# Designing a minibinder against a Clostridiaceae tRNA (guanine-N(7)-)-methyltransferase

Target sequence: MRLRRKAWARPELLESNLFIKNPREFKGRFHELFGNKNDICLELGCGKGKFIENIAKENMDKNFVAVDLKDEVLVYVKRKCEELNLNNVRILSFDINYIDEVFEENEVLDIYLNFSTPWPKARHNKRRLTYPRFLQKYIKIMKDDSKIILKTDHEEFFLASIEYLEENDFEIIYKTFDLHSENIKNIMTEYEEKFINKGMKIMHLVSKYKGRGK

Starting binder: QEEEEALEIFEEFLEEFEEVVEEEGISQEEKKERADDVFAEHYEDLSSHPREVSKEYLDIIDDILDDFLAQ

All structures and binding effects described here were predicted by computation, and none was measured in a laboratory.

## The binder's middle helix, loop and helix 3

Step 1 was D37A+P50D. In the starting binder, D37 in helix 2 formed a salt bridge with the target's R127, and P50 in the following loop grazed the target's Y191. The variant ranked higher and became the parent sequence. Neither new residue held a steady contact, but the surrounding interface rearranged. Binder F39 settled against the target's W119 and R127, and binder E44 against its T117, while binder D36, Y43 and D66 lost their contacts with the target's H124, P120 and K121, respectively. The benefit may have come from a better seating of helix 2, though it cannot be assigned to either mutation.

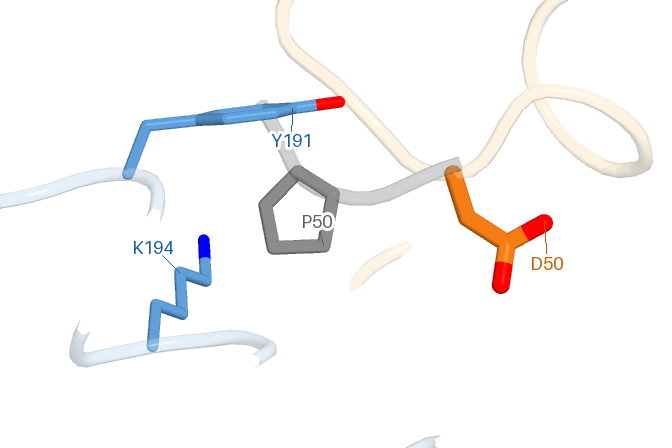
P50D beside the target's Y191 and K194, with the old side chain in gray, the new one in orange and target residues in blue. In every panel, a dashed line is a polar contact in that particular model; some don't hold up in repeat predictions, and the text doesn't count them.

Step 2, L65F, changed a helix 3 leucine that only brushed the target's R127. Predicted affinity was higher, and F65 was carried forward. The new ring rested on the target's H124, and binder D66 gained a salt bridge with the target's R123. A larger, flat side chain probably reached a surface that leucine had left uncovered.

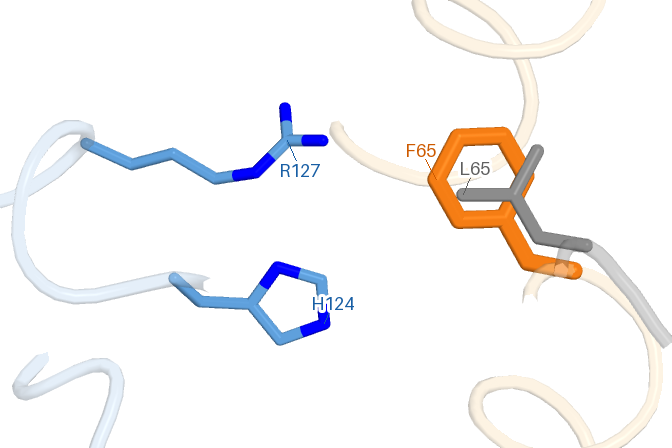
L65F with the target's H124 and R127.

In step 3, S54A altered a helix 3 serine that had no lasting contact with the target. The variant ranked far lower and could not be placed on the target with confidence, so the parent sequence stayed. The contacts did not explain this result.

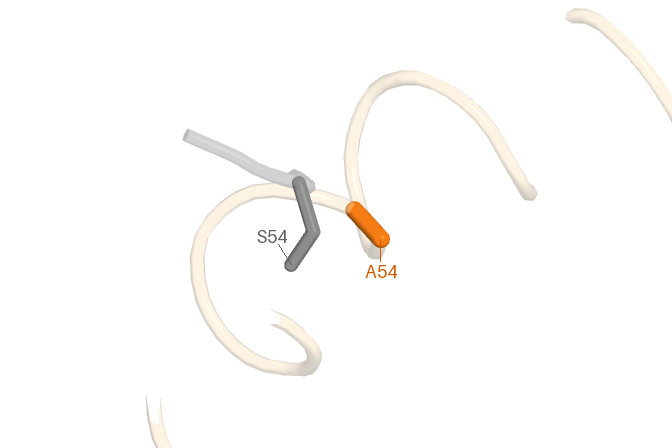
S54A laid onto the parent's pose, with no target residue near enough to draw.

## Helix 2 opposite the target's W119 and K70

Step 4 combined A40V+D45S in helix 2, where A40 lay against the target's W119 and D45 paired with its K70. Predicted affinity was much lower. V40 touched both W119 and R127 of the target, but S45 hardly reached K70, and the binder shifted. The F39 and E44 contacts gained in step 1 disappeared, and several of the starting design's contacts returned. Losing the charge pair was a plausible cause, although this step could not separate the two mutations.

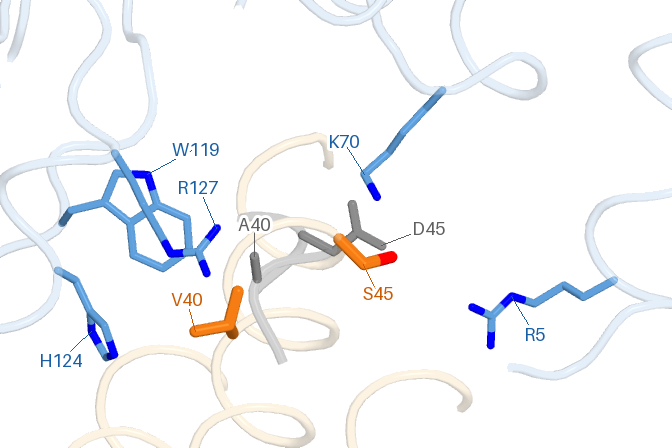
A40V+D45S with the target's R5, K70, W119, H124 and R127.

Step 5 tested D45S alone, again replacing the partner of the target's K70. This variant also ranked far below the parent sequence. The serine only skimmed the target's R4 and K70, and the binder moved once more. Binder F39 left the target's R127 and binder D62 lost its hydrogen bond to the target's H124, though binder D66 picked up the target's K121. D45S was thus enough for a large loss, suggesting that the salt bridge to K70 helped hold the whole binder in position.

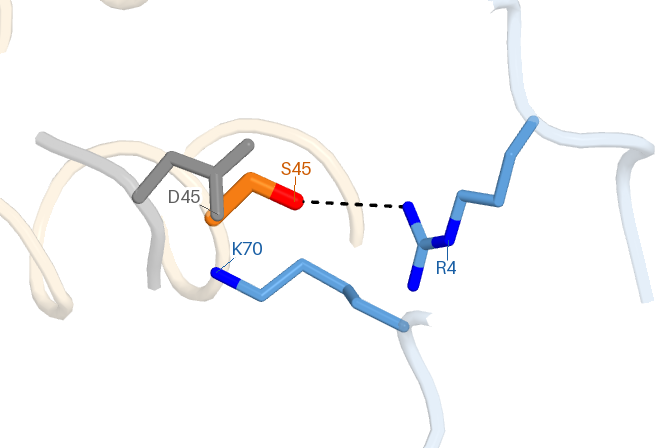
D45S with the target's R4 and K70.

Step 6 was F39H+Y43V+D50L+R51E. In the parent sequence, F39 lay against the target's W119, H124 and R127, and Y43 against its T117 and W119. Binder D50 now touched the target's F195, while R51 rested on the target's D153 and H154 and formed a salt bridge with D153. The ranking dropped steeply, and no reliable binding arrangement emerged. The mutations reduced the nonpolar surface offered to W119 and put a negative charge where D153 had met a positive one. Either could have been costly, but no single cause was established.

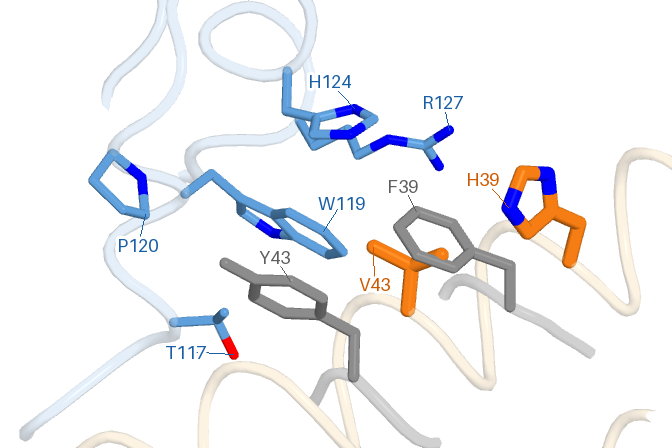
F39H+Y43V laid onto the parent's pose, with the target's T117, W119, P120, H124 and R127.

Step 7 brought E41Q+Y43M. By this point binder E41 had no steady partner, while Y43 covered the target's T117 and W119. Predicted affinity was lower than for the parent sequence. Q41 found no partner either, and M43 kept W119 but lost T117. A new salt bridge from binder E19 to the target's R4 did not make up the difference. Methionine probably covered this patch less well than a broad ring, though E41Q may have contributed.

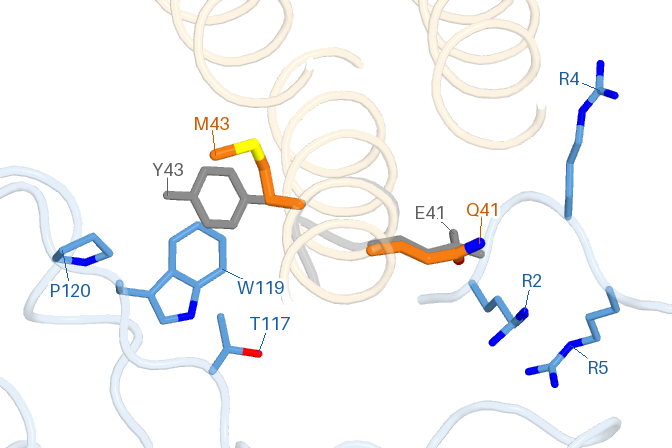
E41Q+Y43M with the target's R2, R4, R5, T117, W119 and P120.

## Contacts along the binder's three helices

Step 8, E12F+D36E+Y43L+D62Q, involved every helix. Binder E12 had salt bridges with the target's R4 and R5, D36 paired with its R127, and Y43 lay on its T117 and W119. Binder D62 paired with the target's K121 and R123 and hydrogen-bonded to its H124. The variant ranked much lower, and its placement on the target was uncertain. Removing acids that faced basic patches was a likely burden, but the lost tyrosine ring and the longer acid at position 36 could also have mattered.

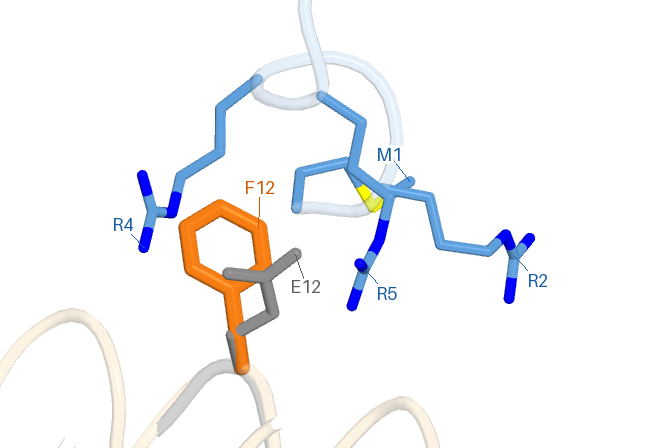
E12F laid onto the parent's pose, with the target's M1, R2, R4 and R5.

Step 9 made E22Q+S47N+S48Q+F65T. Binder E22 had no regular contact, S47 and S48 lightly touched the target's T117 and Y191, respectively, and F65 rested on its H124. This combination ranked lower and was dropped. Q22 stayed unengaged, N47 grazed the target's P118, Q48 lay against its K70, and T65 only brushed its R123. Given step 2, losing the ring at position 65 was a reasonable explanation, though not an isolated one.

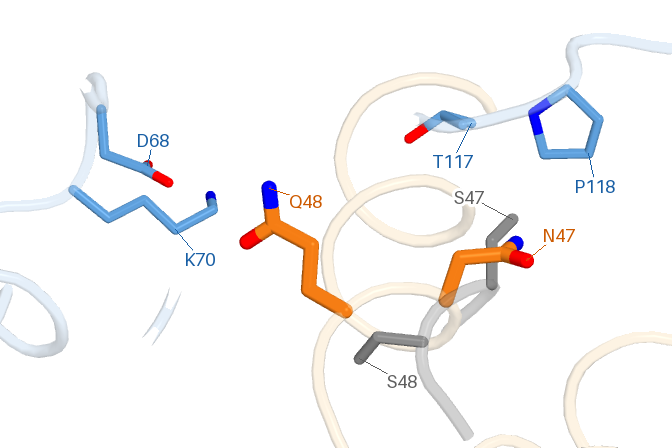
S47N+S48Q with the target's D68, K70, T117 and P118.

In step 10, A40V+D67E changed the binder alanine beside the target's W119 and a helix 3 aspartate with no steady contact. Predicted affinity was about the same, and the parent sequence was kept. V40 touched W119 as alanine had, and E67 remained free. Valine therefore seemed to be tolerated, which supported D45S as the source of the loss in step 4.

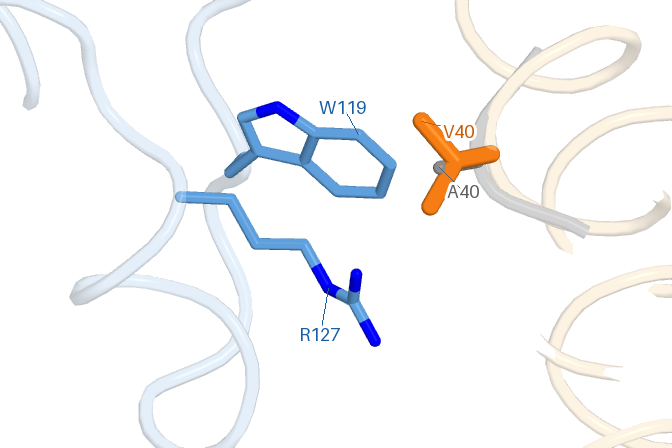
A40V with the target's W119 and R127.

Step 11 took E12F by itself, replacing the helix 1 glutamate that bridged to the target's R4 and R5. The variant fell far below the parent sequence in rank, with no dependable model of the complex. Phenylalanine cannot offset the charge of arginine, so this N-terminal stretch of the target probably needed an acidic partner. This mutation alone could have accounted for step 8, which left the other changes in that step unresolved.

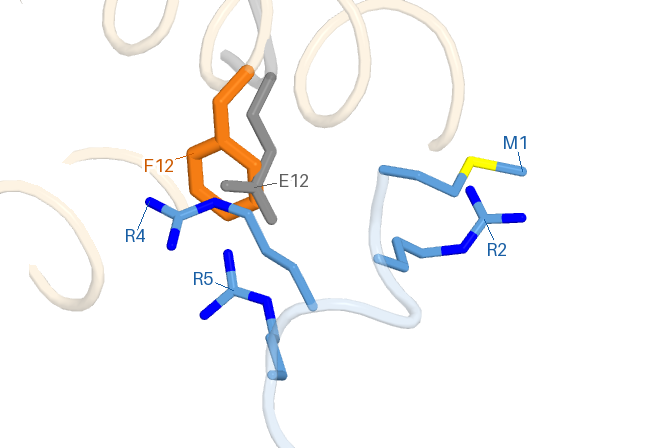
E12F on its own, laid onto the parent's pose, with the target's M1, R2, R4 and R5.

## Helices 2 and 3 and the loop between them

Step 12 was A40V+E41Y+S48Q+H49L. Binder A40 touched the target's W119 and S48 grazed its Y191, while E41 and the loop residue H49 had no stable contacts. Predicted affinity rose, and this variant became the parent sequence. V40 stayed on W119. Y41 lay against the target's K70 and hydrogen-bonded to its E72, a pairing that suits a ring tipped with a hydroxyl. Q48 hydrogen-bonded to the backbone of the target's F115 and, through its own backbone, to the target's K194. L49 just reached K194, and binder E12 moved snugly against the target's R5.

Y41 and Q48 were the likeliest contributors, but neither was tested alone. Q48 had sat differently in the lower-ranked variant of step 9, so its role seemed to depend on its neighbors.

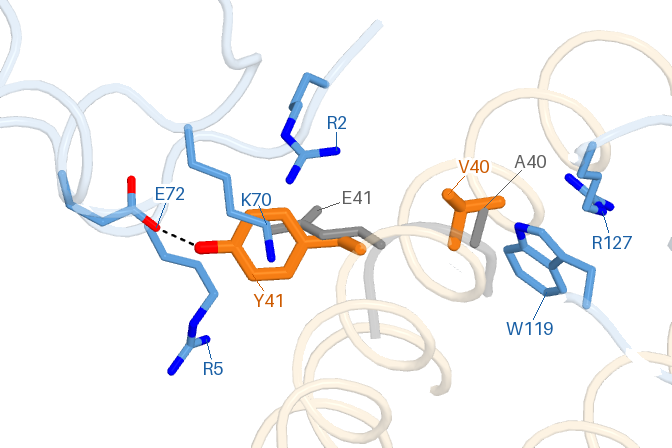
A40V+E41Y with the target's R2, R5, K70, E72, W119 and R127.

Step 13 repeated S54A in the new parent sequence, where the serine still had no steady contact with the target. This time the ranking was essentially unchanged, and S54 was retained. A54 also stayed clear of the target, while binder A37 gained a contact with the target's M1. The contrast with step 3 suggested that the effect depended on the rest of the sequence. Perhaps the interface from step 12 was less easily unsettled.

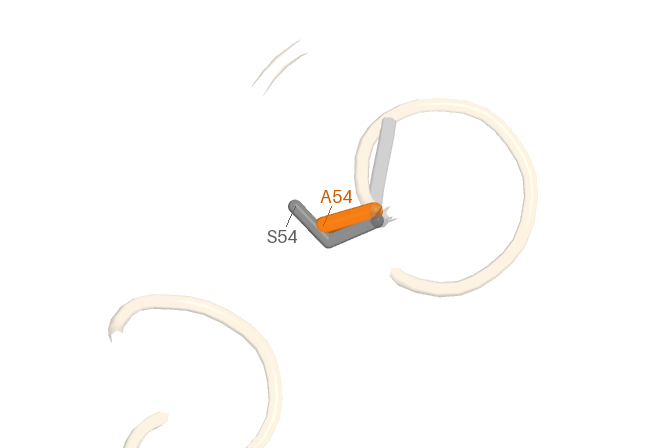
S54A, with no target residue close enough to show.

Step 14 introduced F17H+Y41E+Y43M+D45S. Binder F17 in helix 1 had no steady target contact, Y41 engaged the target's K70 and E72, Y43 covered its T117 and W119, and D45 paired with K70. Predicted affinity was far lower. H17 stayed off the target, and E41 still touched K70 but brought a negative charge close to E72. M43 again lost T117, and S45 offered K70 a hydrogen bond in place of the salt bridge. Charge repulsion, reduced packing and the missing ion pair may all have contributed.

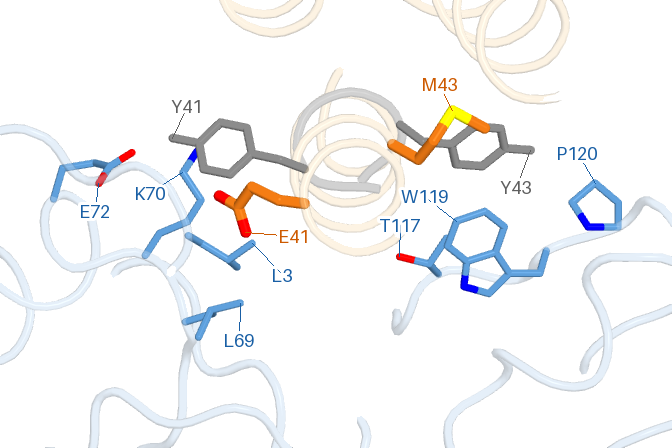
Y41E+Y43M with the target's L3, L69, K70, E72, T117, W119 and P120.

Step 15 paired Y43S+F65Y. Binder Y43 lay on the target's T117 and W119, while F65 in this parent sequence only brushed the target's R127. The pair ranked much lower and was not carried forward. S43 kept a contact with W119 but lost T117, and Y65 touched R127 as lightly as phenylalanine had. The smaller side chain at position 43 was the more likely cause, although an effect of the added hydroxyl at position 65 could not be excluded.

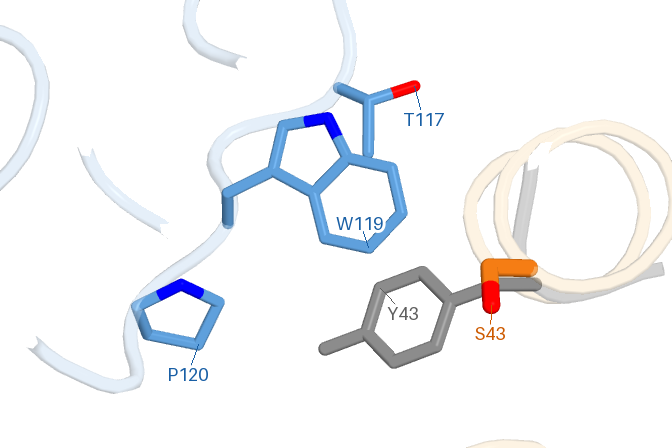
Y43S with the target's T117, W119 and P120.

## The complex as a whole

The best design was the one from step 12, carrying D37A+A40V+E41Y+S48Q+H49L+P50D+L65F. It ranked far higher than the starting binder, and its interface was predicted with confidence.

Final binder: QEEEEALEIFEEFLEEFEEVVEEEGISQEEKKERADAVFVYHYEDLSQLDREVSKEYLDIIDDIFDDFLAQ

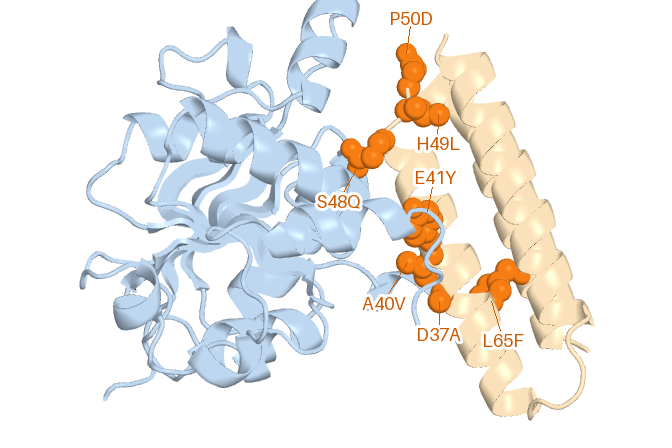
The final complex, with the target in pale blue, the binder in pale orange and side chains that differ from the start as orange spheres.

## What the target wants from a binder

The predictions favored acids opposite the target's basic residues. The clearest cases were binder E12, facing the target's R5, and binder D45, facing its K70: E12F and D45S each sharply lowered predicted affinity on their own. In the final model, binder E2, E16, D36 and D50 also paired with the target's K194, R5, R127 and K198, respectively, and binder D59 and D62 met the patch formed by the target's K121 and R123. Binder R51 supplied the opposite charge for the target's D153. These additional pairs were not tested individually.

Around the target's W119, the models favored aromatic rings at binder positions 39 and 43, with alanine or valine at 40. Every variant that replaced Y43 ranked lower, though always alongside other mutations. Phenylalanine was preferred to leucine at binder position 65, even though its contact with the target was slight in the final design. Binder Y41, beside the target's K70 and E72, and Q48, reaching the backbone of its F115, were favored as part of a group.

The predictions argued against removing the acids at binder positions 12 and 45 and, less directly, against shrinking the side chain at 43, reversing the charge at 51 or placing an acid next to the target's E72. Binder position 54 showed that even a residue with no steady target contact could be sensitive in one sequence and tolerant in another.